Client: A phenylalanine on one of the target's helices meets both chains of my antibody Fv. The target is a DUF86 domain-containing protein from Caldicellulosiruptor.

Target sequence: MNEKYLEIVQKINELTSTMSEAFDHIMNVQIPQLRFEDSFYLLNDIIEAFFSISSALRVVQDEFDIESLQNTGNEFQERLSELLQMYKQPEAEKLLAKYQNEIMPVYEKWQRHLLSTINRYQA

Starting design: VH: QVQLVQSGAEVKKPGESVKVSCKASGYTFTRGIMHWVRQAPGQGLEWMGWINAGIEVTQYNEKFKGRVTITADKSTSTAYMELSSLRSEDTAVYYCARGGRDHTYWGQGTTVTVSS VL: DIQMTQSPSSLSASVGDRVTITCKASQNRYALIAWYQQKPGKAPKLLISSAYNLASGVPSRFSGSGSGTDFTLTISSLQPEDFATYFCQQYGISHQTFGQGTKVEIK

Predicted starting complex, target first:
């Protein structure tokens, strides 16, 4: 695995760790405090990170089976779209339920798939 | 560094439509929220709507009530704002702007003149 | 919808003066307030975000304050390049509103 390739993998790991911390902050701090606008903007940072990872994977797509990963990524993206629509009329209980019961399961599935895919060349 | 480059000035007649483009560079186009804002001559700023281009979710100012459509083309990193059924009071400079936590970036503006 | 009432609509001031511009929201905005500077023929330039955060490259003579519904932009010592129109903005999720502007003129 060349040096540029390992750099991209390290960046992806850093971005997913940051995304996980952001989701935790939204669910455990911001929504319970009715800070809907703060959580909306942090959610958009999460969406940015997701697409940055997708762009980085295109750089190394000949090294990874990104087609298989696209299915879990599309599911996550679809849930994010639904979540952004809910922010047009934000309600704490509905948002928290959406995050906990729908967003986090698909995010964690995508994240595990992503990390499994990129890390098999390091082992 | 983000750059937003808009299409050129337009002269239109009442009842026509205008479609203004905004090409983004310097960032992944799917990052963040793109806003459209207009400014009539000698007047203040008026928010028209936003789009998250990555997941293509939009919100519009209800004042325009279906006359405005905001779209994005990810393959060309270009956002579009289309305003239909133009009236003389739609004469304005139209801006795209990329919002963020601590900054905004603005296009250079597109002058749209609606005259009979 | 949230209305933003900006005052004064214009003012005349001398270089070195302290200038204060106020913006009142019809509802509580917490800190979702931005301030912009606009010169003739140019796009607006961000000065302050989140009511208090000085934007990158903006001189420290600019500051923002306020909470709830009442917000203030202060220029501590007016400079010749500060001759411009200033706008406040609330930037909520479902609707965004700008104040009508304050034109700052050299006396």
């Amino acid at each position: 695995m060349n040096e540029k390739y390992l750099e991209i993998v390290q960046k992806i790991n850093e971005l997913t760790s940051t995304m996980s911390e952001a989701f935790d902050h939204i669910m455990n701090v911001q929504i319970p405090q009715l800070r809907f606008e703060d959580s909306f903007y942090l959610l958009n940072d999460i969406i940015e990170a997701f697409f940055s990872i997708s762009s980085a994977l295109r750089v190394v797509q000949d090294e990874f089976d990104i087609e298989s990963l696209q299915n879990t990524g599309n599911e996550f993206q679809e849930r994010l779209s639904e979540l952004l629509q809910m922010y047009k009329q934000p309600e704490a209980e509905k948002l928290l339920a959406k995050y906990q019961n729908e967003i986090m399961p698909v995010y964690e599935k995508w994240q595990r798939h992503l990390l499994s895919t990129i890390n098999r060349y390091q082992a | 560094q983000v750059q937003l480059v808009q299409s050129g000035a337009e002269v239109k007649k009442p009842g026509e439509s205008v479609k203004v483009s905004c090409k983004a560079s310097g960032y992944t186009f799917t990052r963040g929220i793109m806003h459209w804002v207009r400014q009539a001559p000698g007047q203040g700023l008026e928010w028209m709507g936003w789009i998250n281009a990555g997941i293509e979710v939009t919100q519009y100012n209800e004042k325009f009530k279906g006359r405005v459509t905001i779209t994005a083309d990810k393959s060309t990193s270009t956002a579009y704002m289309e305003l239909s059924s133009l009236r003389s009071e739609d004469t304005a400079v139209y801006y795209c702007a990329r919002g963020g936590r601590d900054h905004t970036y603005w296009g250079q503006g597109t002058t749209v003149t609606v005259s009979s | 919808d949230i209305q933003m009432t900006q005052s004064p609509s214009s003012l005349s001031a001398s270089v070195g003066d302290r200038v204060t511009i106020t913006c009142k929201a019809s509802q509580n905005r917490y800190a979702l307030i931005a301030w912009y500077q606009q010169k003739p023929g140019k796009a607006p330039k961000l000065l302050i975000s989140s009511a208090y955060n000085l934007a990158s490259g903006v001189p420290s003579r600019f500051s923002g304050s306020g909470s709830g519904t009442d917000f203030t932009l202060t220029i501590s010592s007016l400079q010749p390049e500060d001759f411009a129109t200033y706008f406040c903005q609330q930037y909520g999720i479902s609707h965004q509103t700008f104040g009508q502007g304050t034109k700052v003129e050299i006396k």

Consultant: That is target Phe40, which lies against heavy-chain (HC) Ile33 and Trp50 and light-chain (LC) Ile93, numbering each chain sequentially. Every structure and binding effect here is computed, and none is measured. Each candidate is compared with the incumbent, the best design so far.

Client: What about HC Arg101Phe? That CDR-H3 arginine forms a salt bridge with target Asp45.

Consultant: It is predicted to be very damaging, and the model cannot place the antibody reliably. Phenylalanine has no charge to offer an aspartate, which probably explains the loss.

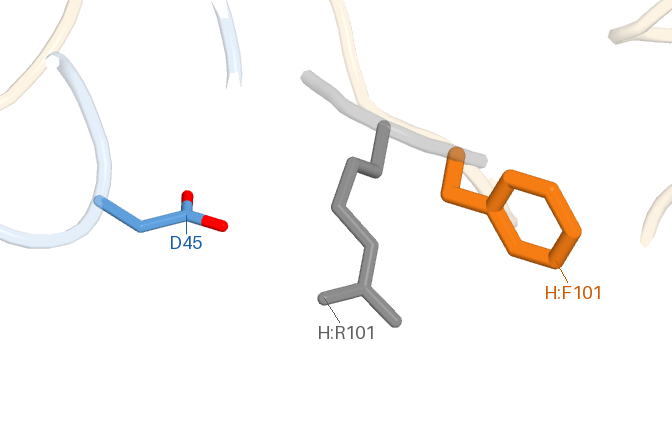
HC Arg101Phe overlaid on the incumbent's pose near target Asp45, with the old side chain gray, the new one orange and target residues blue. Throughout, dashed lines are the polar contacts of just the one model drawn; the discussion ignores those that don't recur across predictions.

Client: Take HC Ile55Ala + LC Ile93Leu + LC Ser94Lys. In CDR-H2, Ile55 rests against target Ile47, Phe51, Gln77, Ser81 and Leu84. In CDR-L3, Ile93 meets target Glu37, Phe40 and Tyr87, while Ser94 grazes target Lys88.

Consultant: Predicted binding is much weaker, with no dependable binding mode. Alanine may underfill a largely hydrophobic patch, and lysine could repel target Lys88, but the effects cannot be separated.

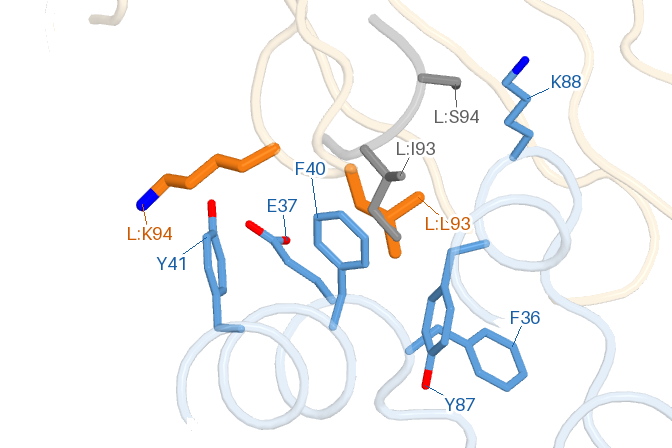
LC Ile93Leu and Ser94Lys beside target Glu37, Phe40, Tyr87 and Lys88.

Client: And HC Thr28Ser + HC Gly54Glu + LC Tyr91Glu? Thr28 in CDR-H1 has no lasting contact, Gly54 brushes target Phe51 and Gln77, and Tyr91 leans on target Tyr41.

Consultant: This candidate comes out far behind in the prediction, its placement uncertain. The new carboxylates may sit poorly on a surface that is already acidic, though no single substitution can be blamed.

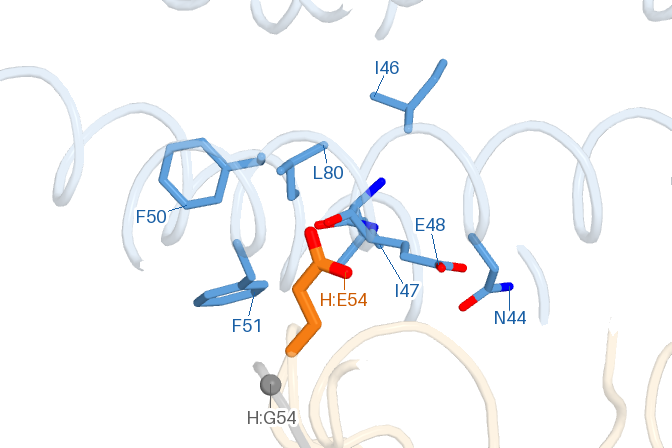
HC Gly54Glu superimposed on the incumbent's pose near target Ile47, Glu48 and Phe51.

Client: How does HC Ile33Ser fare? The CDR-H1 isoleucine touches target Phe40 and Asn44.

Consultant: It is far less likely to bind, by the model, which finds no convincing arrangement. Serine is small and polar, so it plausibly leaves target Phe40 less well covered in this design.

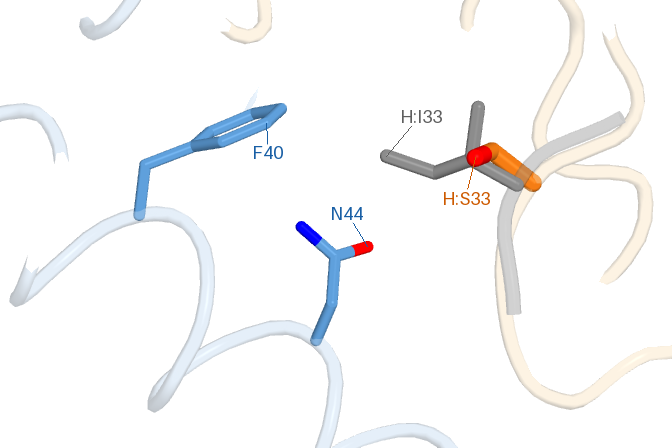
HC Ile33Ser laid over the incumbent's pose beside target Phe40 and Asn44.

Client: What of HC Gly54Ala alone, where glycine only skims target Phe51 and Gln77?

Consultant: That is predicted to diminish binding sharply, and no trustworthy complex emerges. The slight original contacts do not explain why one added methyl costs so much.

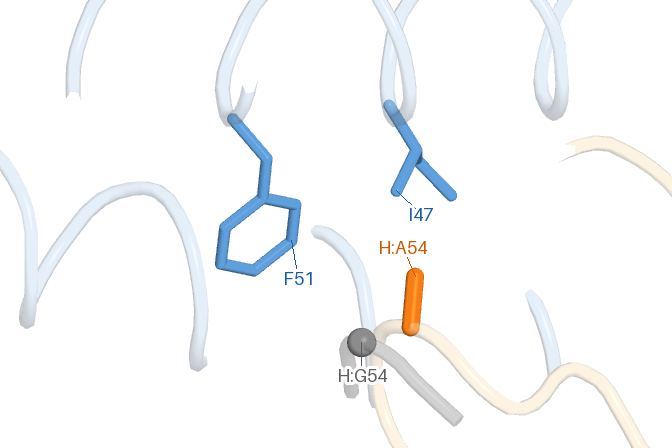
HC Gly54Ala near target Ile47 and Phe51.

Client: Consider HC Asn52Ile + HC Ile55Asn + LC Ile93Met. Asn52 in CDR-H2 hydrogen-bonds to target Asn44 and touches target Leu84. The isoleucines occupy the patches around target Phe51 and Phe40, respectively.

Consultant: The set is predicted to be severely damaging, leaving the pose unresolved. It removes a hydrogen-bonding amide and puts another amide against hydrophobic residues. Either could hurt, as could the more flexible methionine.

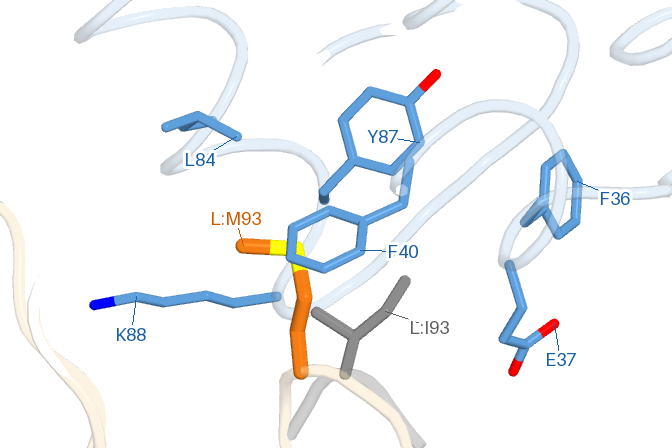
LC Ile93Met overlaid on the incumbent's pose near target Phe36, Glu37, Phe40 and Tyr87.

Client: Suppose the only substitution is HC Asn52Tyr, at that same contact with target Asn44 and Leu84.

Consultant: Predicted binding is far weaker, without a credible pose. Tyrosine can hydrogen-bond, but at a much longer reach. I infer that the compact amide fits here in a way neither tyrosine nor isoleucine reproduces.

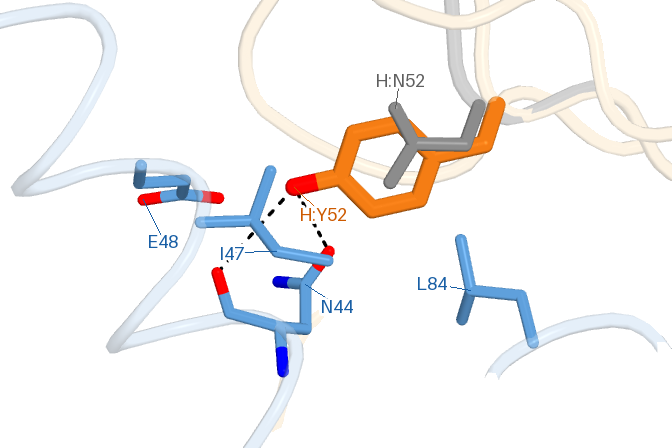
HC Asn52Tyr among target Asn44, Ile47, Glu48 and Leu84.

Client: What about HC Thr30Asn + LC Ile93Val + LC Ser94Pro? Thr30 in CDR-H1 has no regular partner, Ile93 meets target Glu37, Phe40 and Tyr87, and Ser94 just reaches target Lys88.

Consultant: It falls well behind in the prediction, and the model settles on no clear placement. Valine shortens a contacting side chain and proline restricts the backbone, so a disturbed CDR-L3 is one possible cause.

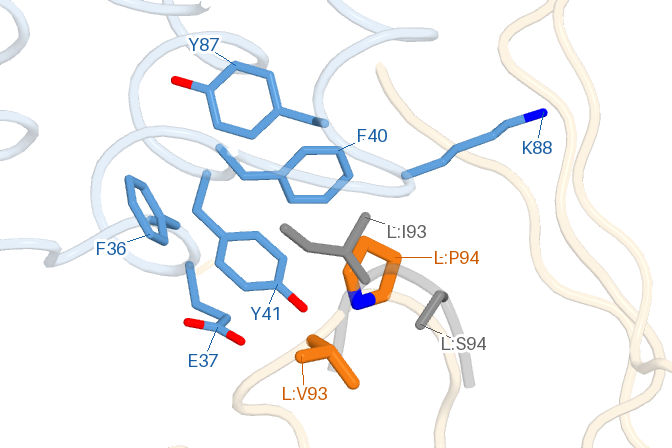
LC Ile93Val and Ser94Pro superimposed on the incumbent's pose near target Phe40, Tyr87 and Lys88.

Client: And HC Ile33Val + HC Ile55Val + LC Ile93Leu? Ile33 and Ile93 both touch target Phe40, while Ile55 lies against target Ile47, Phe51 and Leu84.

Consultant: Together they are predicted to diminish binding greatly, with the docking left in doubt. Each valine loses a carbon and leucine moves a branch. Staying hydrophobic seems insufficient when reach and shape change.

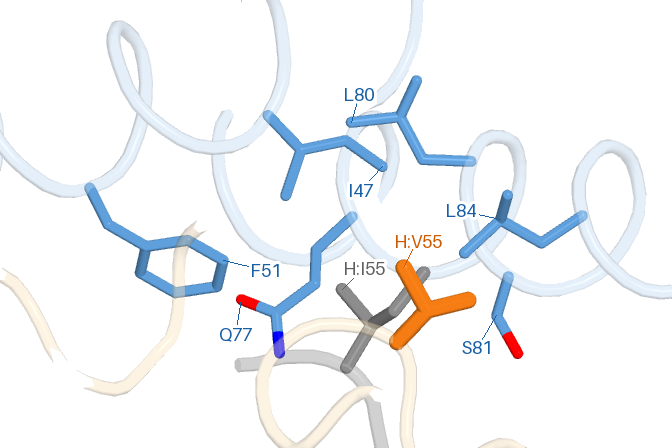
HC Ile55Val laid over the incumbent's pose beside target Ile47, Phe51 and Leu84.

Client: How about LC Arg29Ile? This CDR-L1 arginine makes only glancing contact with target Glu37.

Consultant: The candidate is much less likely to bind, by the model, and cannot be positioned with confidence. Charges attract without close packing, so the arginine may contribute more than its light touch suggests.

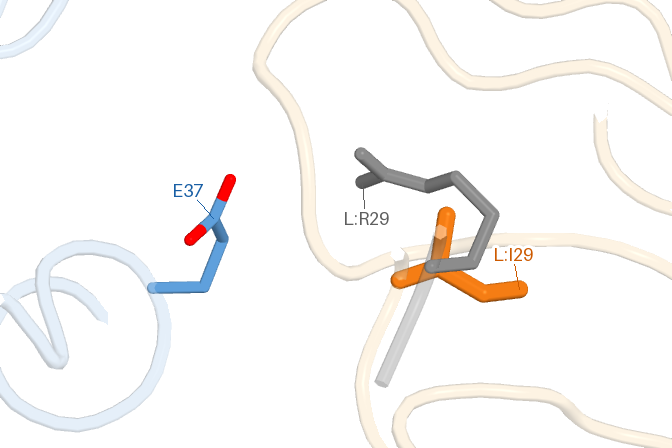
LC Arg29Ile overlaid on the incumbent's pose near target Glu37.

Client: What does LC Leu32Tyr do? The leucine, also in CDR-L1, rests against target Glu37.

Consultant: It is predicted to boost binding greatly and becomes the incumbent. Tyrosine keeps the contact with target Glu37, extends to target Asp38 and hydrogen-bonds to it. The likely advantage is a ring for packing, tipped with a hydroxyl that suits a carboxylate.

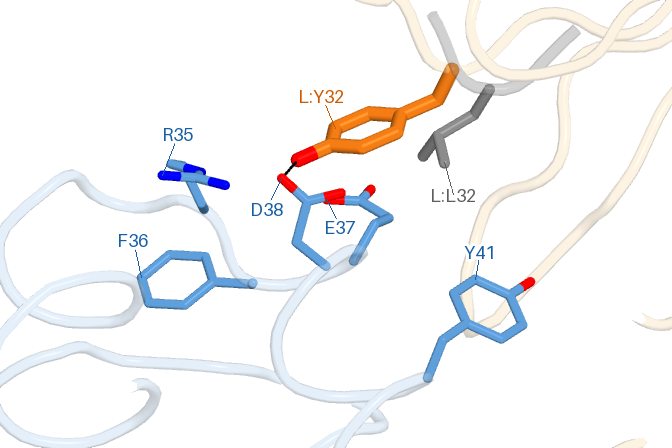
LC Leu32Tyr beside target Glu37, Asp38 and Tyr41.

Client: Take HC Thr30Ala + HC Ile55Leu + LC Ile93Gly. In this incumbent, Thr30 touches target Phe51, Ile55 keeps its patch, and Ile93 meets target Phe36, Glu37, Phe40 and Tyr87.

Consultant: Predicted binding is much weaker. Ala30 loses contact, Leu55 gains target Leu80 but leaves Ser81 and Leu84, and Gly93 merely brushes target Tyr87 and Pro90. The antibody moves, losing a salt bridge from LC Arg29 to target Glu37 and the hold of LC Tyr32 on target Asp38. Removing the Ile93 side chain may unseat the light chain, though that is not isolated.

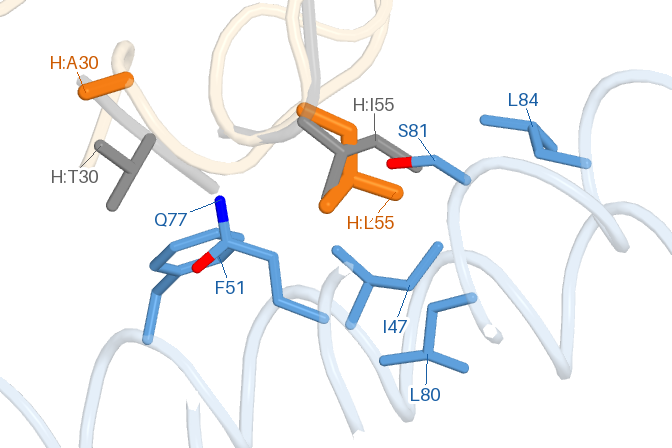
HC Ile55Leu and Thr30Ala near target Ile47, Phe51, Leu80 and Leu84.

Client: And HC Arg31Lys + HC Ile33Asn + HC Ile55Leu? Arg31 in CDR-H1 touches target Glu48, Ile33 meets target Phe40 and Asn44, and Ile55 contacts target Ile47, Phe51, Gln77, Ser81 and Leu84.

Consultant: This set is predicted to be advantageous and takes over as incumbent. Lys31 stays against target Glu48, while Asn33 only skims its partners. Leu55 trades target Ser81 for Leu80 and keeps the rest, perhaps a better hydrophobic match, although credit belongs to the set. Unlike serine earlier, polar asparagine is accommodated at HC 33 in this company.

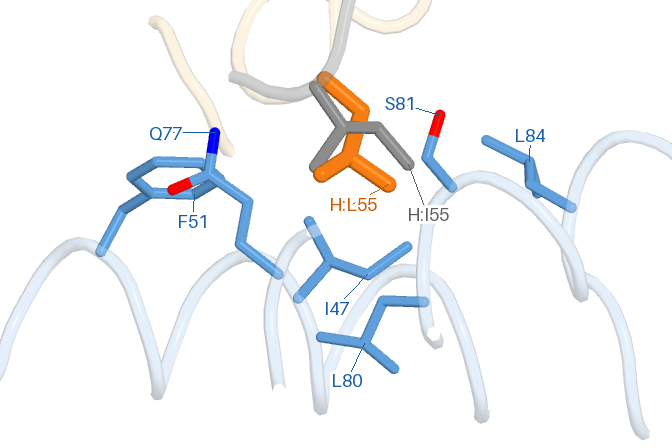
HC Ile55Leu among target Ile47, Phe51, Gln77, Leu80 and Leu84.

Client: Consider HC Gly54Leu + HC Thr58Ile + LC Tyr91Lys. Gly54 grazes target Phe51 and Gln77, the backbone of Thr58 in CDR-H2 hydrogen-bonds to target Lys88, and Tyr91 lies against target Tyr41.

Consultant: It comes out ahead in the prediction and is the new incumbent. Leu54 nestles against target Ile47, Glu48 and Phe51, and Ile58 retains the backbone bond. Lys91 lightly touches target Glu37 and Tyr41, and HC Arg101 now lies against that tyrosine.

Leucine may supply nonpolar packing that alanine and glutamate could not, and lysine may suit the acidic neighborhood better than glutamate. The surrounding sequence has also changed, however, and none of these substitutions is isolated.

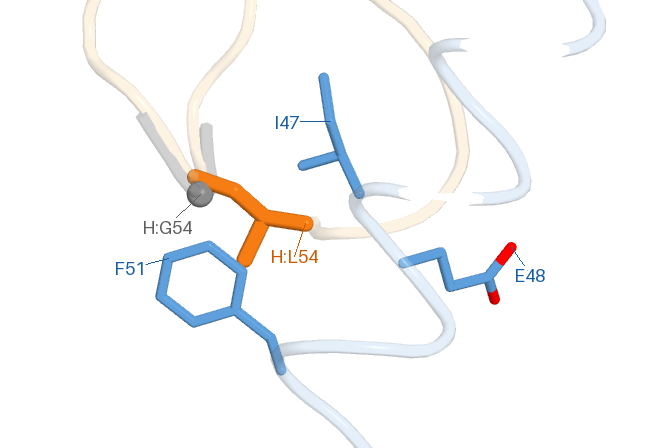
HC Gly54Leu beside target Ile47, Glu48 and Phe51.

Client: What about LC Ile93Leu by itself? The isoleucine still meets target Phe36, Glu37, Phe40 and Tyr87.

Consultant: It is predicted to be highly damaging. Leucine touches the same residues, so the contacts do not explain the drop. Isoleucine's branching next to the backbone, combined with its length, may give a better fit.

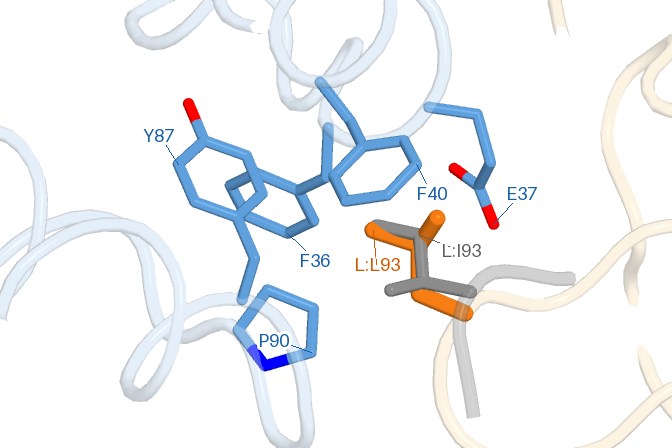
LC Ile93Leu among target Phe36, Glu37, Phe40 and Tyr87.

Client: And HC Ile58His + HC Arg101Gln + LC Arg29Lys? Ile58 has the backbone bond to target Lys88. Arg101 now forms a salt bridge with target Asp38 and touches target Tyr41, while Arg29 pairs with target Glu37.

Consultant: That is far less likely to bind, by the model. His58 and Lys29 make no lasting contact, and Gln101 only brushes target Tyr41 and Asp45. The antibody is displaced, and LC Tyr32 loses target Asp38. Losing the salt bridges probably matters, though the substitutions cannot be judged separately.

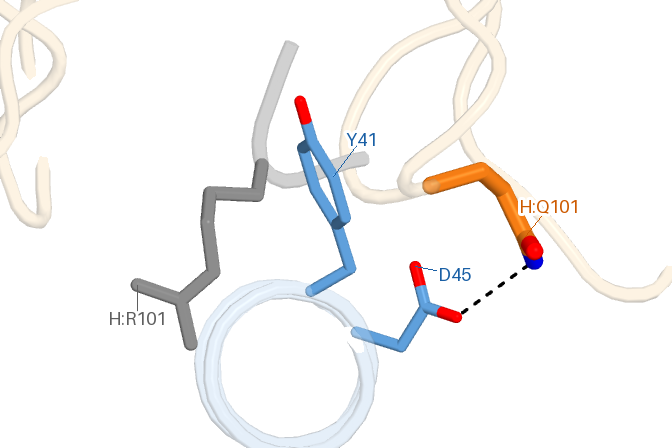
HC Arg101Gln near target Tyr41 and Asp45, with the incumbent overlaid on the candidate's pose.

Client: Which design is best overall?

Consultant: The one carrying HC Arg31Lys + Ile33Asn + Gly54Leu + Ile55Leu + Thr58Ile and LC Leu32Tyr + Tyr91Lys. Its predicted binding is far stronger than the starting design's, and its interface is modelled confidently.

Final design: VH: QVQLVQSGAEVKKPGESVKVSCKASGYTFTKGNMHWVRQAPGQGLEWMGWINALLEVIQYNEKFKGRVTITADKSTSTAYMELSSLRSEDTAVYYCARGGRDHTYWGQGTTVTVSS VL: DIQMTQSPSSLSASVGDRVTITCKASQNRYAYIAWYQQKPGKAPKLLISSAYNLASGVPSRFSGSGSGTDFTLTISSLQPEDFATYFCQQKGISHQTFGQGTKVEIK

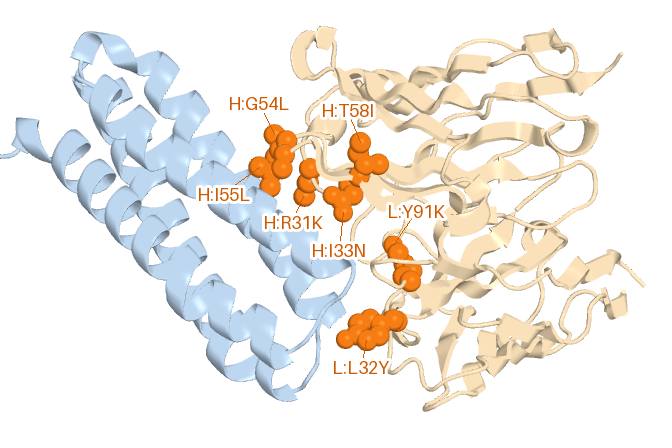
The whole final complex, with the target pale blue, the binder pale orange and side chains that differ from the start as orange spheres.

Client: So what does this target want from a binder?

Consultant: At target Glu37 and Asp38, the predictions favor positive charge and hydrogen-bond donors: LC Arg29, HC Arg101 and LC Tyr32, the only improvement traced to a single substitution. Around target Phe40 they favor isoleucine at LC 93, alongside the untested HC Trp50. The patch around target Ile47, Phe51 and Leu84 appears to suit leucines at HC 54 and 55, with compact Asn52 nearby. Target Lys88 takes a backbone hydrogen bond from HC 58.

The predictions argue against removing those arginines, enlarging HC Asn52, or replacing LC Ile93 even with leucine. They also disfavor alanine at HC 54 and serine at HC 33 in the starting design and, less certainly, added glutamates or a smaller residue at HC 55.